Student: The starting design is an antibody Fv against a tetratricopeptide repeat protein from Cyanophyceae.

Target: MQYLLIHTRRIDVYSHRGNSYNNLGEYQKAIADYNEAIRLDSQHANAYYGRGNSYGKIGDKQTAIQNFQQVADLYQQQGNTGYWYQKALDRIRELQ

Starting Fv: VH: QVQLQESGPGLVKPSQTLSLTCTVSAYSITSGNDWNWIRQHPGKGLEWIGYILSVGITSYNPSLKSRVTISRDTSKNQFSLKLSSVTAADTAVYYCARGKSQKGFDSWGQGTTLTVSS VL: DIQMTQSPSSLSASVGDRVTITCRASQNINSWLAWYQQKPGKVPKPLIYSASNLQSGVPSRFSGSGSGTDFTLTISSLQPEDVATYFCHQMNSTHNTFGAGTKLELK

The predicted pose of the binder on its target:
């Protein structure tokens, strides 16, 4: 069995469960799952976006901005200044 | 070019849950963008209900959020609206629409009328 | 939480008139505002995005201006086919708000 395939599925499970907790308003549980996805893959832009959203919902604007900045940085490194890059910048601007 | 089509029951009794589905073709709902529900009461303006993002995160109109659930079925390329505890005030035309960051809602379904009546 | 105050709620004008419709946001929304045209029995049609950018296929007599809290849609010379209801739309990353609409009729 390929280690990389199993590892990728674990990252997706945490990120997707984080989204579900976020959508239920369980923001601390969402953050915990996003933390685990990011620990397994520090380049996981979707998990940073979700974590930024959850921190914003609980009123931690500074941490939310840091997470959205990480999303923007990751997409900029890829040369991709499309939808998600712009959305991250918009989230930062709206929190300031 | 992306196409959106609403489907649902047309008529719902008070206190029941409204359930609508938007089927999207020619574009994957996981490829980006916001996937929105909007309604328009008879002879009145537009009211945003909420969205689900391509990654599955939702956001709802605060005036409706206690009654709204937006979900998706990525295998069918569909996203859905559930609105609980409906009353006559929920009678409206319901639209689904694709939102692009900073560019508004560029593609709309044709709308489906929902009537809440005994 | 952002409220959009659209005015006037209705207006009548003659063919060839310059028409202006305004929207005011309850807080700064930068240039994140769109305009839509809705004819009776039809779905809303996008006209302008990012306050001033014309959507493809929209006649050049339509223009948008403003930033911050005050925005204007202008029709430089009204045509009969411009009879419609016009809506502004604020698009914050997590929330969307429409103005109440302006019904435009011919005199």
């Amino acid at each position: 069995m390929q280690y990389l395939l199993i590892h990728t599925r674990r990252i997706d499970v945490y990120s997707h469960r984080g989204n579900s907790y976020n959508n239920l308003g369980e923001y601390q549980k969402a953050i915990a799952d996003y933390n685990e996805a990011i620990r397994l893959d520090s380049q996981h832009a979707n998990a940073y976006y979700g974590r930024g959203n959850s921190y914003g919902k609980i009123g931690d604007k500074q941490t939310a901005i840091q997470n959205f900045q990480q999303v923007a940085d990751l997409y900029q490194q890829q040369g991709n200044t499309g939808y998600w890059y712009q959305k991250a910048l918009d989230r930062i601007r709206e929190l300031q | 070019q992306v196409q959106l089509q609403e489907s649902g029951p047309g008529l719902v009794k008070p206190s029941q849950t409204l359930s609508l589905t938007c089927t999207v073709s020619a574009y994957s709902i996981t490829s980006g963008n916001d996937w929105n529900w909007i309604r328009q009461h008879p002879g009145k303006g537009l009211e945003w209900i909420g969205y689900i993002l391509s990654v599955g995160i939702t956001s709802y109109n605060p005036s409706l959020k206690s009654r709204v659930t937006i979900s998706r079925d990525t295998s069918k390329n569909q996203f859905s609206l559930k609105l609980s505890s409906v009353t006559a005030a929920d009678t409206a035309v319901y639209y689904c629409a694709r939102g692009k960051s900073q560019k508004g809602f560029d593609s709309w379904g044709q709308g489906t009328t929902l009537t809440v009546s005994s | 939480d952002i409220q959009m105050t659209q005015s006037p709620s209705s207006l009548s004008a003659s063919v060839g008139d310059r028409v202006t419709i305004t929207c005011r946001a309850s807080q700064n929304i930068n240039s994140w505002l769109a305009w839509y045209q809705q004819k009776p029995g039809k779905v809303p049609k996008p006209l302008i995005y990012s306050a001033s950018n014309l959507q493809s296929g929209v006649p050049s007599r339509f223009s948008g201006s403003g930033s911050g809290t005050d925005f204007t849609l202008t029709i430089s010379s009204l045509q009969p086919e411009d009879v419609a209801t016009y809506f502004c739309h604020q698009m914050n990353s997590t929330h969307n708000t429409f103005g109440a609409g302006t019904k435009l009729e011919l005199k």

How does it sit?

Tutor: All structures and binding effects here are computed, not measured, and numbering runs sequentially along each chain. The Fv lies across the target's helices. Heavy-chain CDR-H2 covers target N46, Y49 and W84 and hydrogen-bonds to N19 and N23. Heavy-chain D34 engages target Y83 and K87, CDR-H3 reaches D90, and the light chain meets the charged stretch from K87 to E94.

Student: True or false: heavy-chain S54F strengthens predicted binding.

Tutor: False; predicted binding gets much weaker. The serine only grazes target W84, and the mutant has no reliable placement. There may be too little room for a ring.

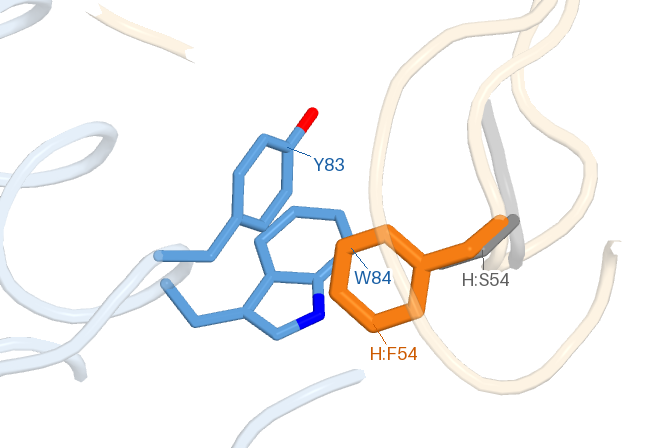
Heavy-chain S54F overlaid on the earlier pose near target Y83 and W84, with the old side chain gray, the new orange and target residues blue. Only one of the repeated predictions is pictured each time, with dashes for its possible hydrogen bonds; some don't hold up in repeat predictions, and the text doesn't count them.

Student: Is heavy-chain L53V an improvement over the incumbent, our best design so far?

Tutor: No, it's a large predicted step backward, with no dependable pose. The leucine nestles against target Y49, W84 and K87; shorter, β-branched valine probably cannot fill that space.

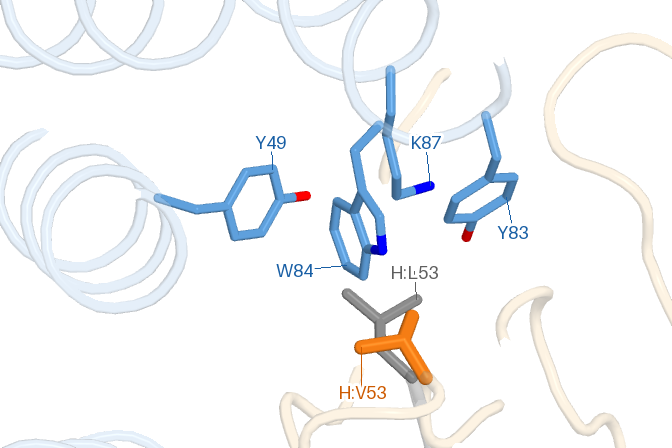
Heavy-chain L53V overlaid near target Y49, W84 and K87.

Student: Would heavy-chain N33Y + S54F + light-chain W32F help or hurt?

Tutor: Hurt badly, the prediction says, leaving the docking uncertain. Heavy-chain N33 brushes target Y83, while light-chain W32 lies against target D90, R93 and E94. S54F is costly alone, so the other substitutions cannot be judged.

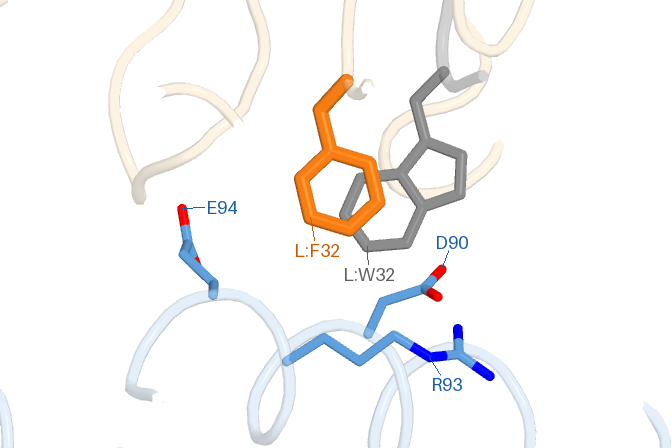
Light-chain W32F beside target D90, R93 and E94.

Student: Does heavy-chain I57F + S101G + light-chain N30D sacrifice binding strength?

Tutor: Yes, much predicted strength goes, and no clear pose emerges. Heavy-chain I57 rests on target N19 and Y49; light-chain N30 skims target R93. Glycine removes the hydroxyl that heavy-chain S101 offers target D90, but the blame cannot be divided.

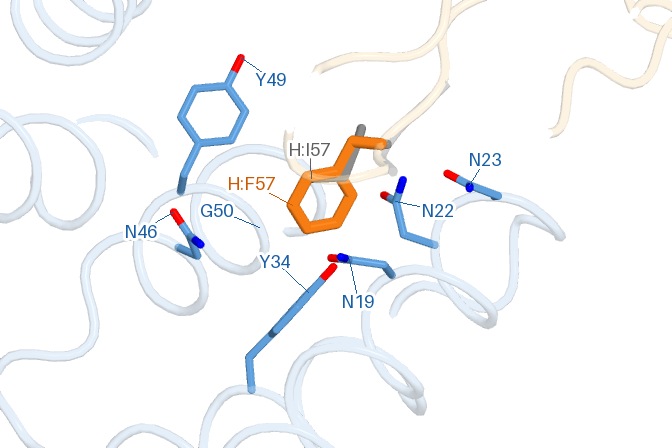
Heavy-chain I57F overlaid near target N19, N46 and Y49.

Student: Is the Fv a worse binder after heavy-chain K100S + Q102E + light-chain N92R?

Tutor: Yes, it is predicted to bind far worse, without a settled position. Heavy-chain K100 has no lasting contact, and light-chain N92 touches target E94. Heavy-chain Q102 hydrogen-bonds to target D90, which might repel a glutamate, though that substitution isn't isolated.

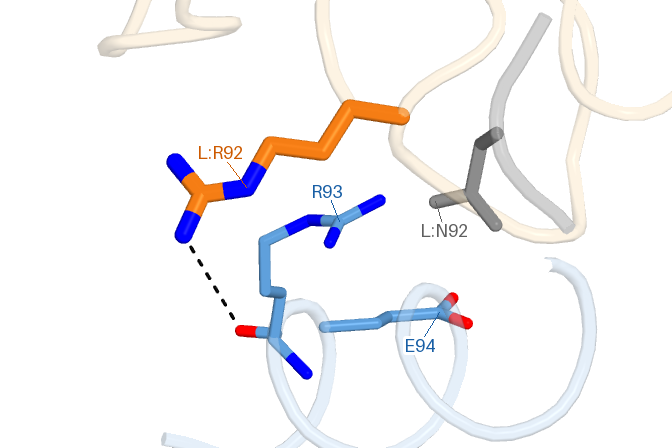
Light-chain N92R beside target R93 and E94.

Student: Claim: heavy-chain N33L + Y51S + L53Y beats the incumbent. Agree or disagree?

Tutor: Disagree; modelled binding is far worse and the pose unreliable. Heavy-chain N33 and Y51 lightly touch target Y83 and K87, respectively. Tyrosine may crowd the leucine's niche, but any of the three could contribute.

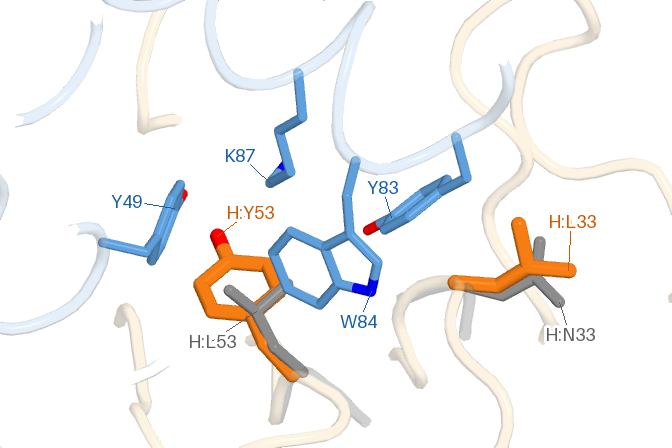
Heavy-chain L53Y + N33L overlaid near target Y49, Y83, W84 and K87.

Student: True or false: heavy-chain L53M strengthens predicted binding.

Tutor: False; it weakens greatly, and the model cannot place the Fv with confidence. Methionine is hydrophobic too, but unbranched and flexible. Taken with valine, this suggests the site by target Y49 and W84 needs leucine's shape.

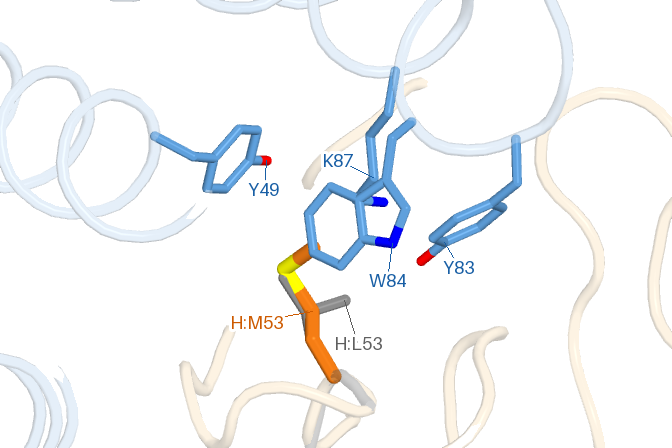
Heavy-chain L53M beside target Y49, W84 and K87.

Student: Is light-chain N92A an improvement over the incumbent?

Tutor: No, it's a major predicted setback, with no trustworthy pose. The asparagine's modest contact with target E94 hardly explains that; perhaps it also supports its own loop.

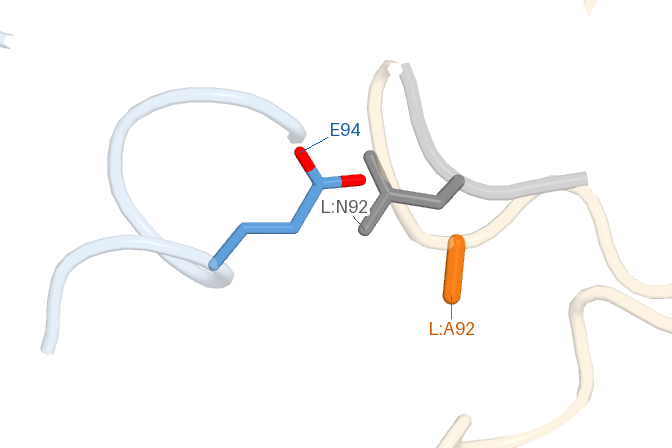
Light-chain N92A overlaid near target E94.

Student: Would heavy-chain V55P + T58L + S101I help or hurt?

Tutor: Hurt severely, by prediction, leaving the pose unresolved. The valine's backbone hydrogen-bonds to target N19, the threonine to N23 and the serine to D90. Proline lacks a backbone NH and the other replacements lack hydroxyls, so each is a plausible culprit.

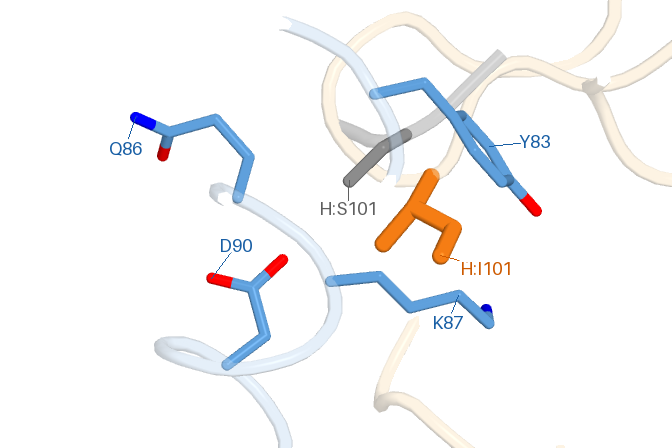
Heavy-chain S101I overlaid near target Y83, K87 and D90.

Student: Does light-chain N92Y + S93T + T94D sacrifice binding strength?

Tutor: Yes, predicted strength falls steeply, and no firm placement remains. The original trio meets target K87, R91 and E94. Added bulk, or an aspartate near target E94, might disrupt that fit; their effects aren't separable.

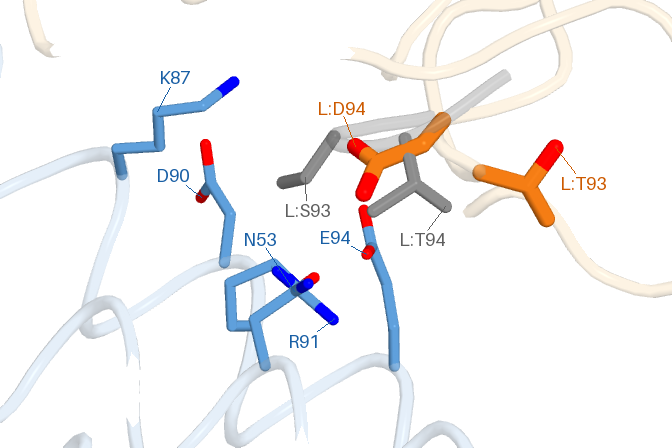
Light-chain S93T + T94D overlaid near target K87, R91 and E94.

Student: Is the Fv a worse binder after light-chain T94Y?

Tutor: Yes, it is predicted to bind worse. The threonine leans on target R91, whereas tyrosine reaches target K57 instead, and light-chain S93 loses its backbone hydrogen bond to target K87. The ring seems to displace the loop. The starting design remains the incumbent.

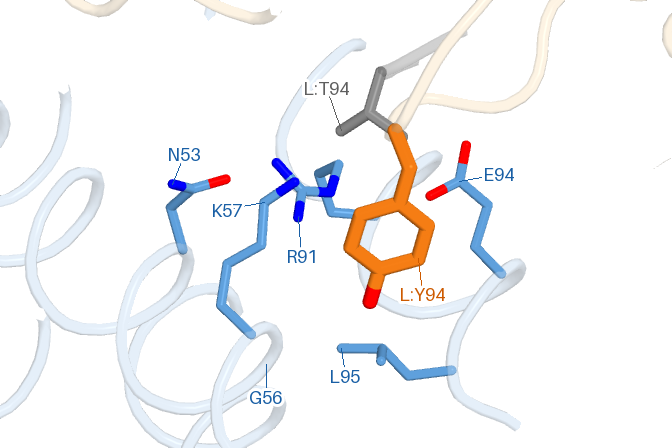
Light-chain T94Y beside target K57, R91 and E94.

Student: Claim: heavy-chain V55I + light-chain S93A + T94S beats the incumbent. Agree or disagree?

Tutor: Agree, it is predicted to bind better, and all three carry forward. Heavy-chain I55 keeps valine's contacts with target N19, N46 and W84, and its extra carbon suits the newly reached Y49 ring. Light-chain A93 gives up serine's side-chain bond to target E94 but keeps the backbone bonds, fitting against K87, D90 and R91. Light-chain S94 still touches target R91 and now hydrogen-bonds to E94 through backbone and side chain. No single substitution can claim the credit.

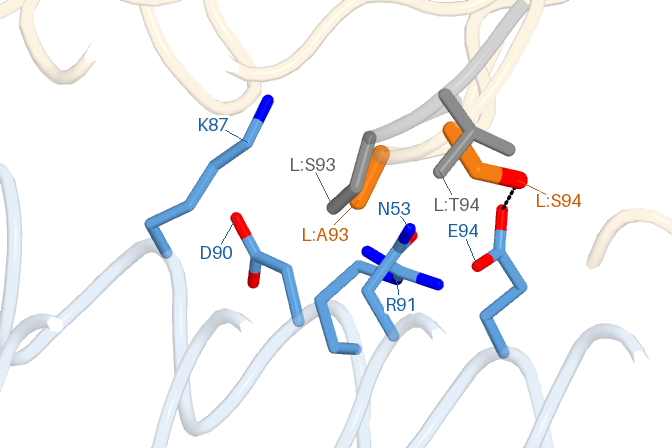
Light-chain S93A + T94S beside target K87, D90, R91 and E94.

Student: True or false: heavy-chain S101K strengthens the new incumbent's predicted binding.

Tutor: False; it gets much weaker. Lysine trades serine's hydrogen bond for a salt bridge with target D90, but also approaches positively charged target R93. Despite new contacts elsewhere with target Y83 and R93, heavy-chain Q102 loses its bond to D90, light-chain W32 leaves D90, and heavy-chain L53 leaves K87. Repulsion and rearrangement may outweigh the bridge.

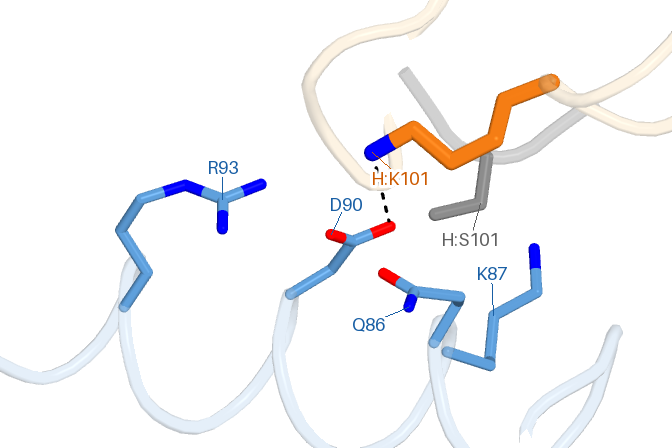
Heavy-chain S101K beside target D90 and R93.

Student: Is heavy-chain N33F + D34M + I55T an improvement over the incumbent?

Tutor: No, it's a long predicted step backward, with the docking in doubt. In the incumbent, heavy-chain N33 and D34 hydrogen-bond to target Y83, and D34 pairs with target K87. Methionine drops that charge, while threonine brings polarity to the aromatic patch at target Y49 and W84. Either might matter, as might the phenylalanine.

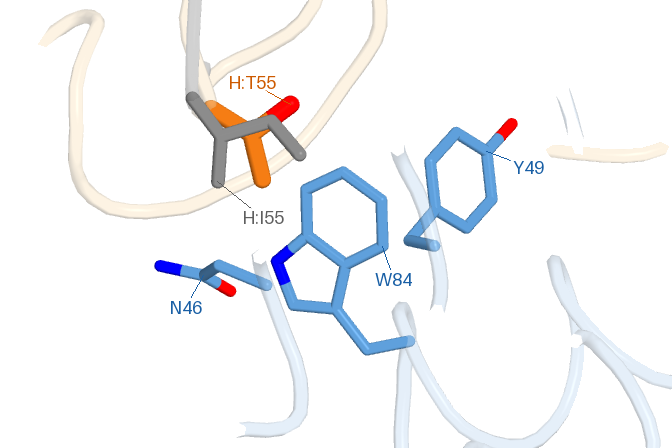
Heavy-chain I55T overlaid near target N46, Y49 and W84.

Student: Would heavy-chain S54W help or hurt?

Tutor: Hurt considerably, in the model. Where serine scarcely reaches target W84, tryptophan presses against Y83, W84 and K87, but heavy-chain L53 loses its hold on the latter two. As with phenylalanine, bulk seems unwelcome, here apparently at the neighbor's expense.

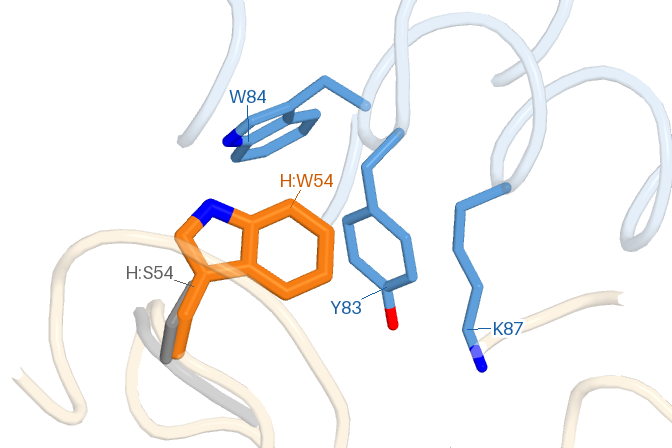
Heavy-chain S54W beside target Y83, W84 and K87.

Student: Does light-chain A93G sacrifice binding strength?

Tutor: No, predicted strength improves, making this mutant the incumbent. Glycine retains only the backbone hydrogen bond to target K87, shedding alanine's packing and its bond to E94. Heavy-chain Y51 gains a hydrogen bond to target K87, and heavy-chain D34 a backbone bond to target Y83. Meanwhile, K87 loses its salt bridge with heavy-chain D34 and its contact with heavy-chain L53, and heavy-chain Q102 releases target D90. That mixed exchange doesn't clearly explain the gain; glycine may let the Fv settle differently.

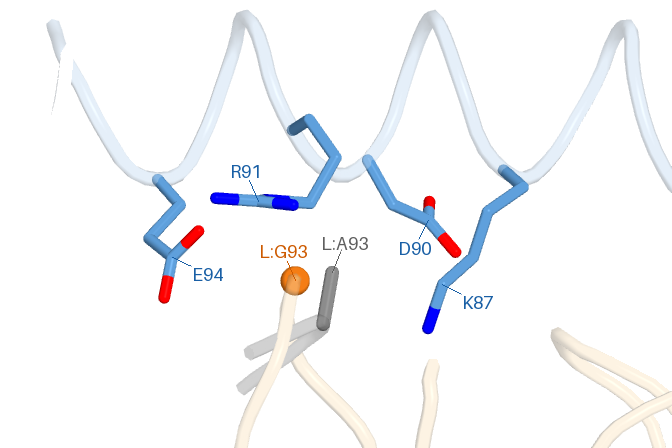
Light-chain A93G beside target K87, D90, R91 and E94.

Student: Is the Fv a worse binder after heavy-chain N33I + Y51N + light-chain H95Y?

Tutor: Yes, far worse by prediction, with no convincing pose. Heavy-chain N33 rests against target Y83, and light-chain H95 grazes target E94. Asparagine may be too short to keep heavy-chain Y51's bond to target K87, although it isn't tested alone.

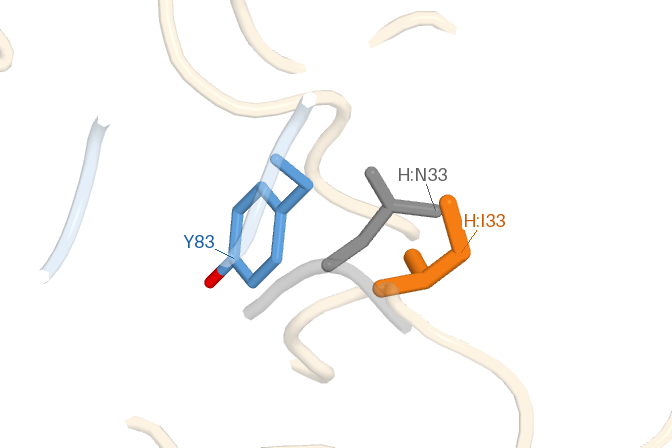
Heavy-chain N33I beside target Y83.

Student: Claim: heavy-chain Y51G beats the incumbent. Agree or disagree?

Tutor: Disagree; expected binding is far worse and the placement uncertain. Glycine removes both the ring and the hydroxyl that reaches target K87. This isolated loss suggests the tyrosine matters, consistent with the serine and asparagine mutants.

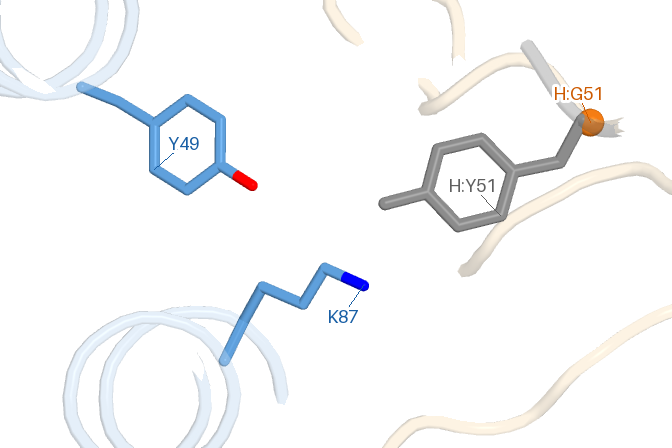
Heavy-chain Y51G overlaid near target Y49 and K87.

Student: Which design comes out best overall?

Tutor: The one carrying heavy-chain V55I + light-chain S93G + T94S. It is predicted to bind far better than the start, with a confidently modelled interface, although heavy-chain K65 sits near the like-charged target K57.

Final Fv: VH: QVQLQESGPGLVKPSQTLSLTCTVSAYSITSGNDWNWIRQHPGKGLEWIGYILSIGITSYNPSLKSRVTISRDTSKNQFSLKLSSVTAADTAVYYCARGKSQKGFDSWGQGTTLTVSS VL: DIQMTQSPSSLSASVGDRVTITCRASQNINSWLAWYQQKPGKVPKPLIYSASNLQSGVPSRFSGSGSGTDFTLTISSLQPEDVATYFCHQMNGSHNTFGAGTKLELK

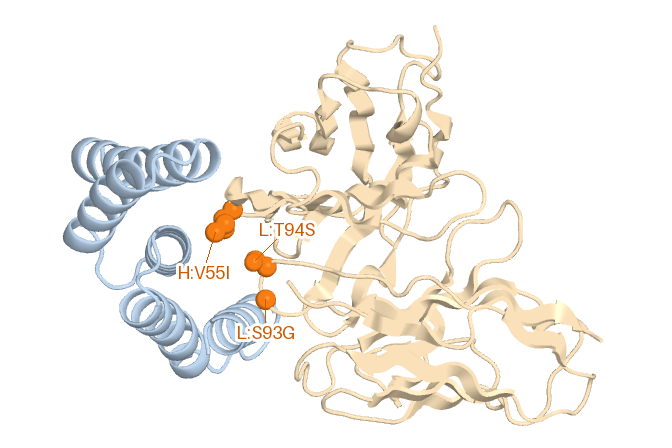
The final complex, with the target pale blue, the binder pale orange and side chains differing from the start as orange spheres.

Student: So what does this target want from a binder?

Tutor: The predictions favor well-fitted aliphatic side chains on its Y49 and W84 patch: leucine specifically at heavy-chain 53, with isoleucines at 55 and 57 in the best design. Around them, that design keeps hydrogen bonds from the CDR-H2 backbone to target N19 and N23, and from heavy-chain T58 to N23, D34 to Y83, Y51 to K87 and S101 to D90.

On the light chain, they favor keeping N92 and following it with small residues: glycine at 93, whose backbone meets target K87, and serine at 94, bonding to target E94. Light-chain W32 stays against target R93.

They disfavor large rings at heavy-chain 54 or light-chain 94, stripping away heavy-chain Y51, and lysine at heavy-chain 101, where target D90 has a positive neighbor. A new contact is worth little here if it disturbs the fit around it.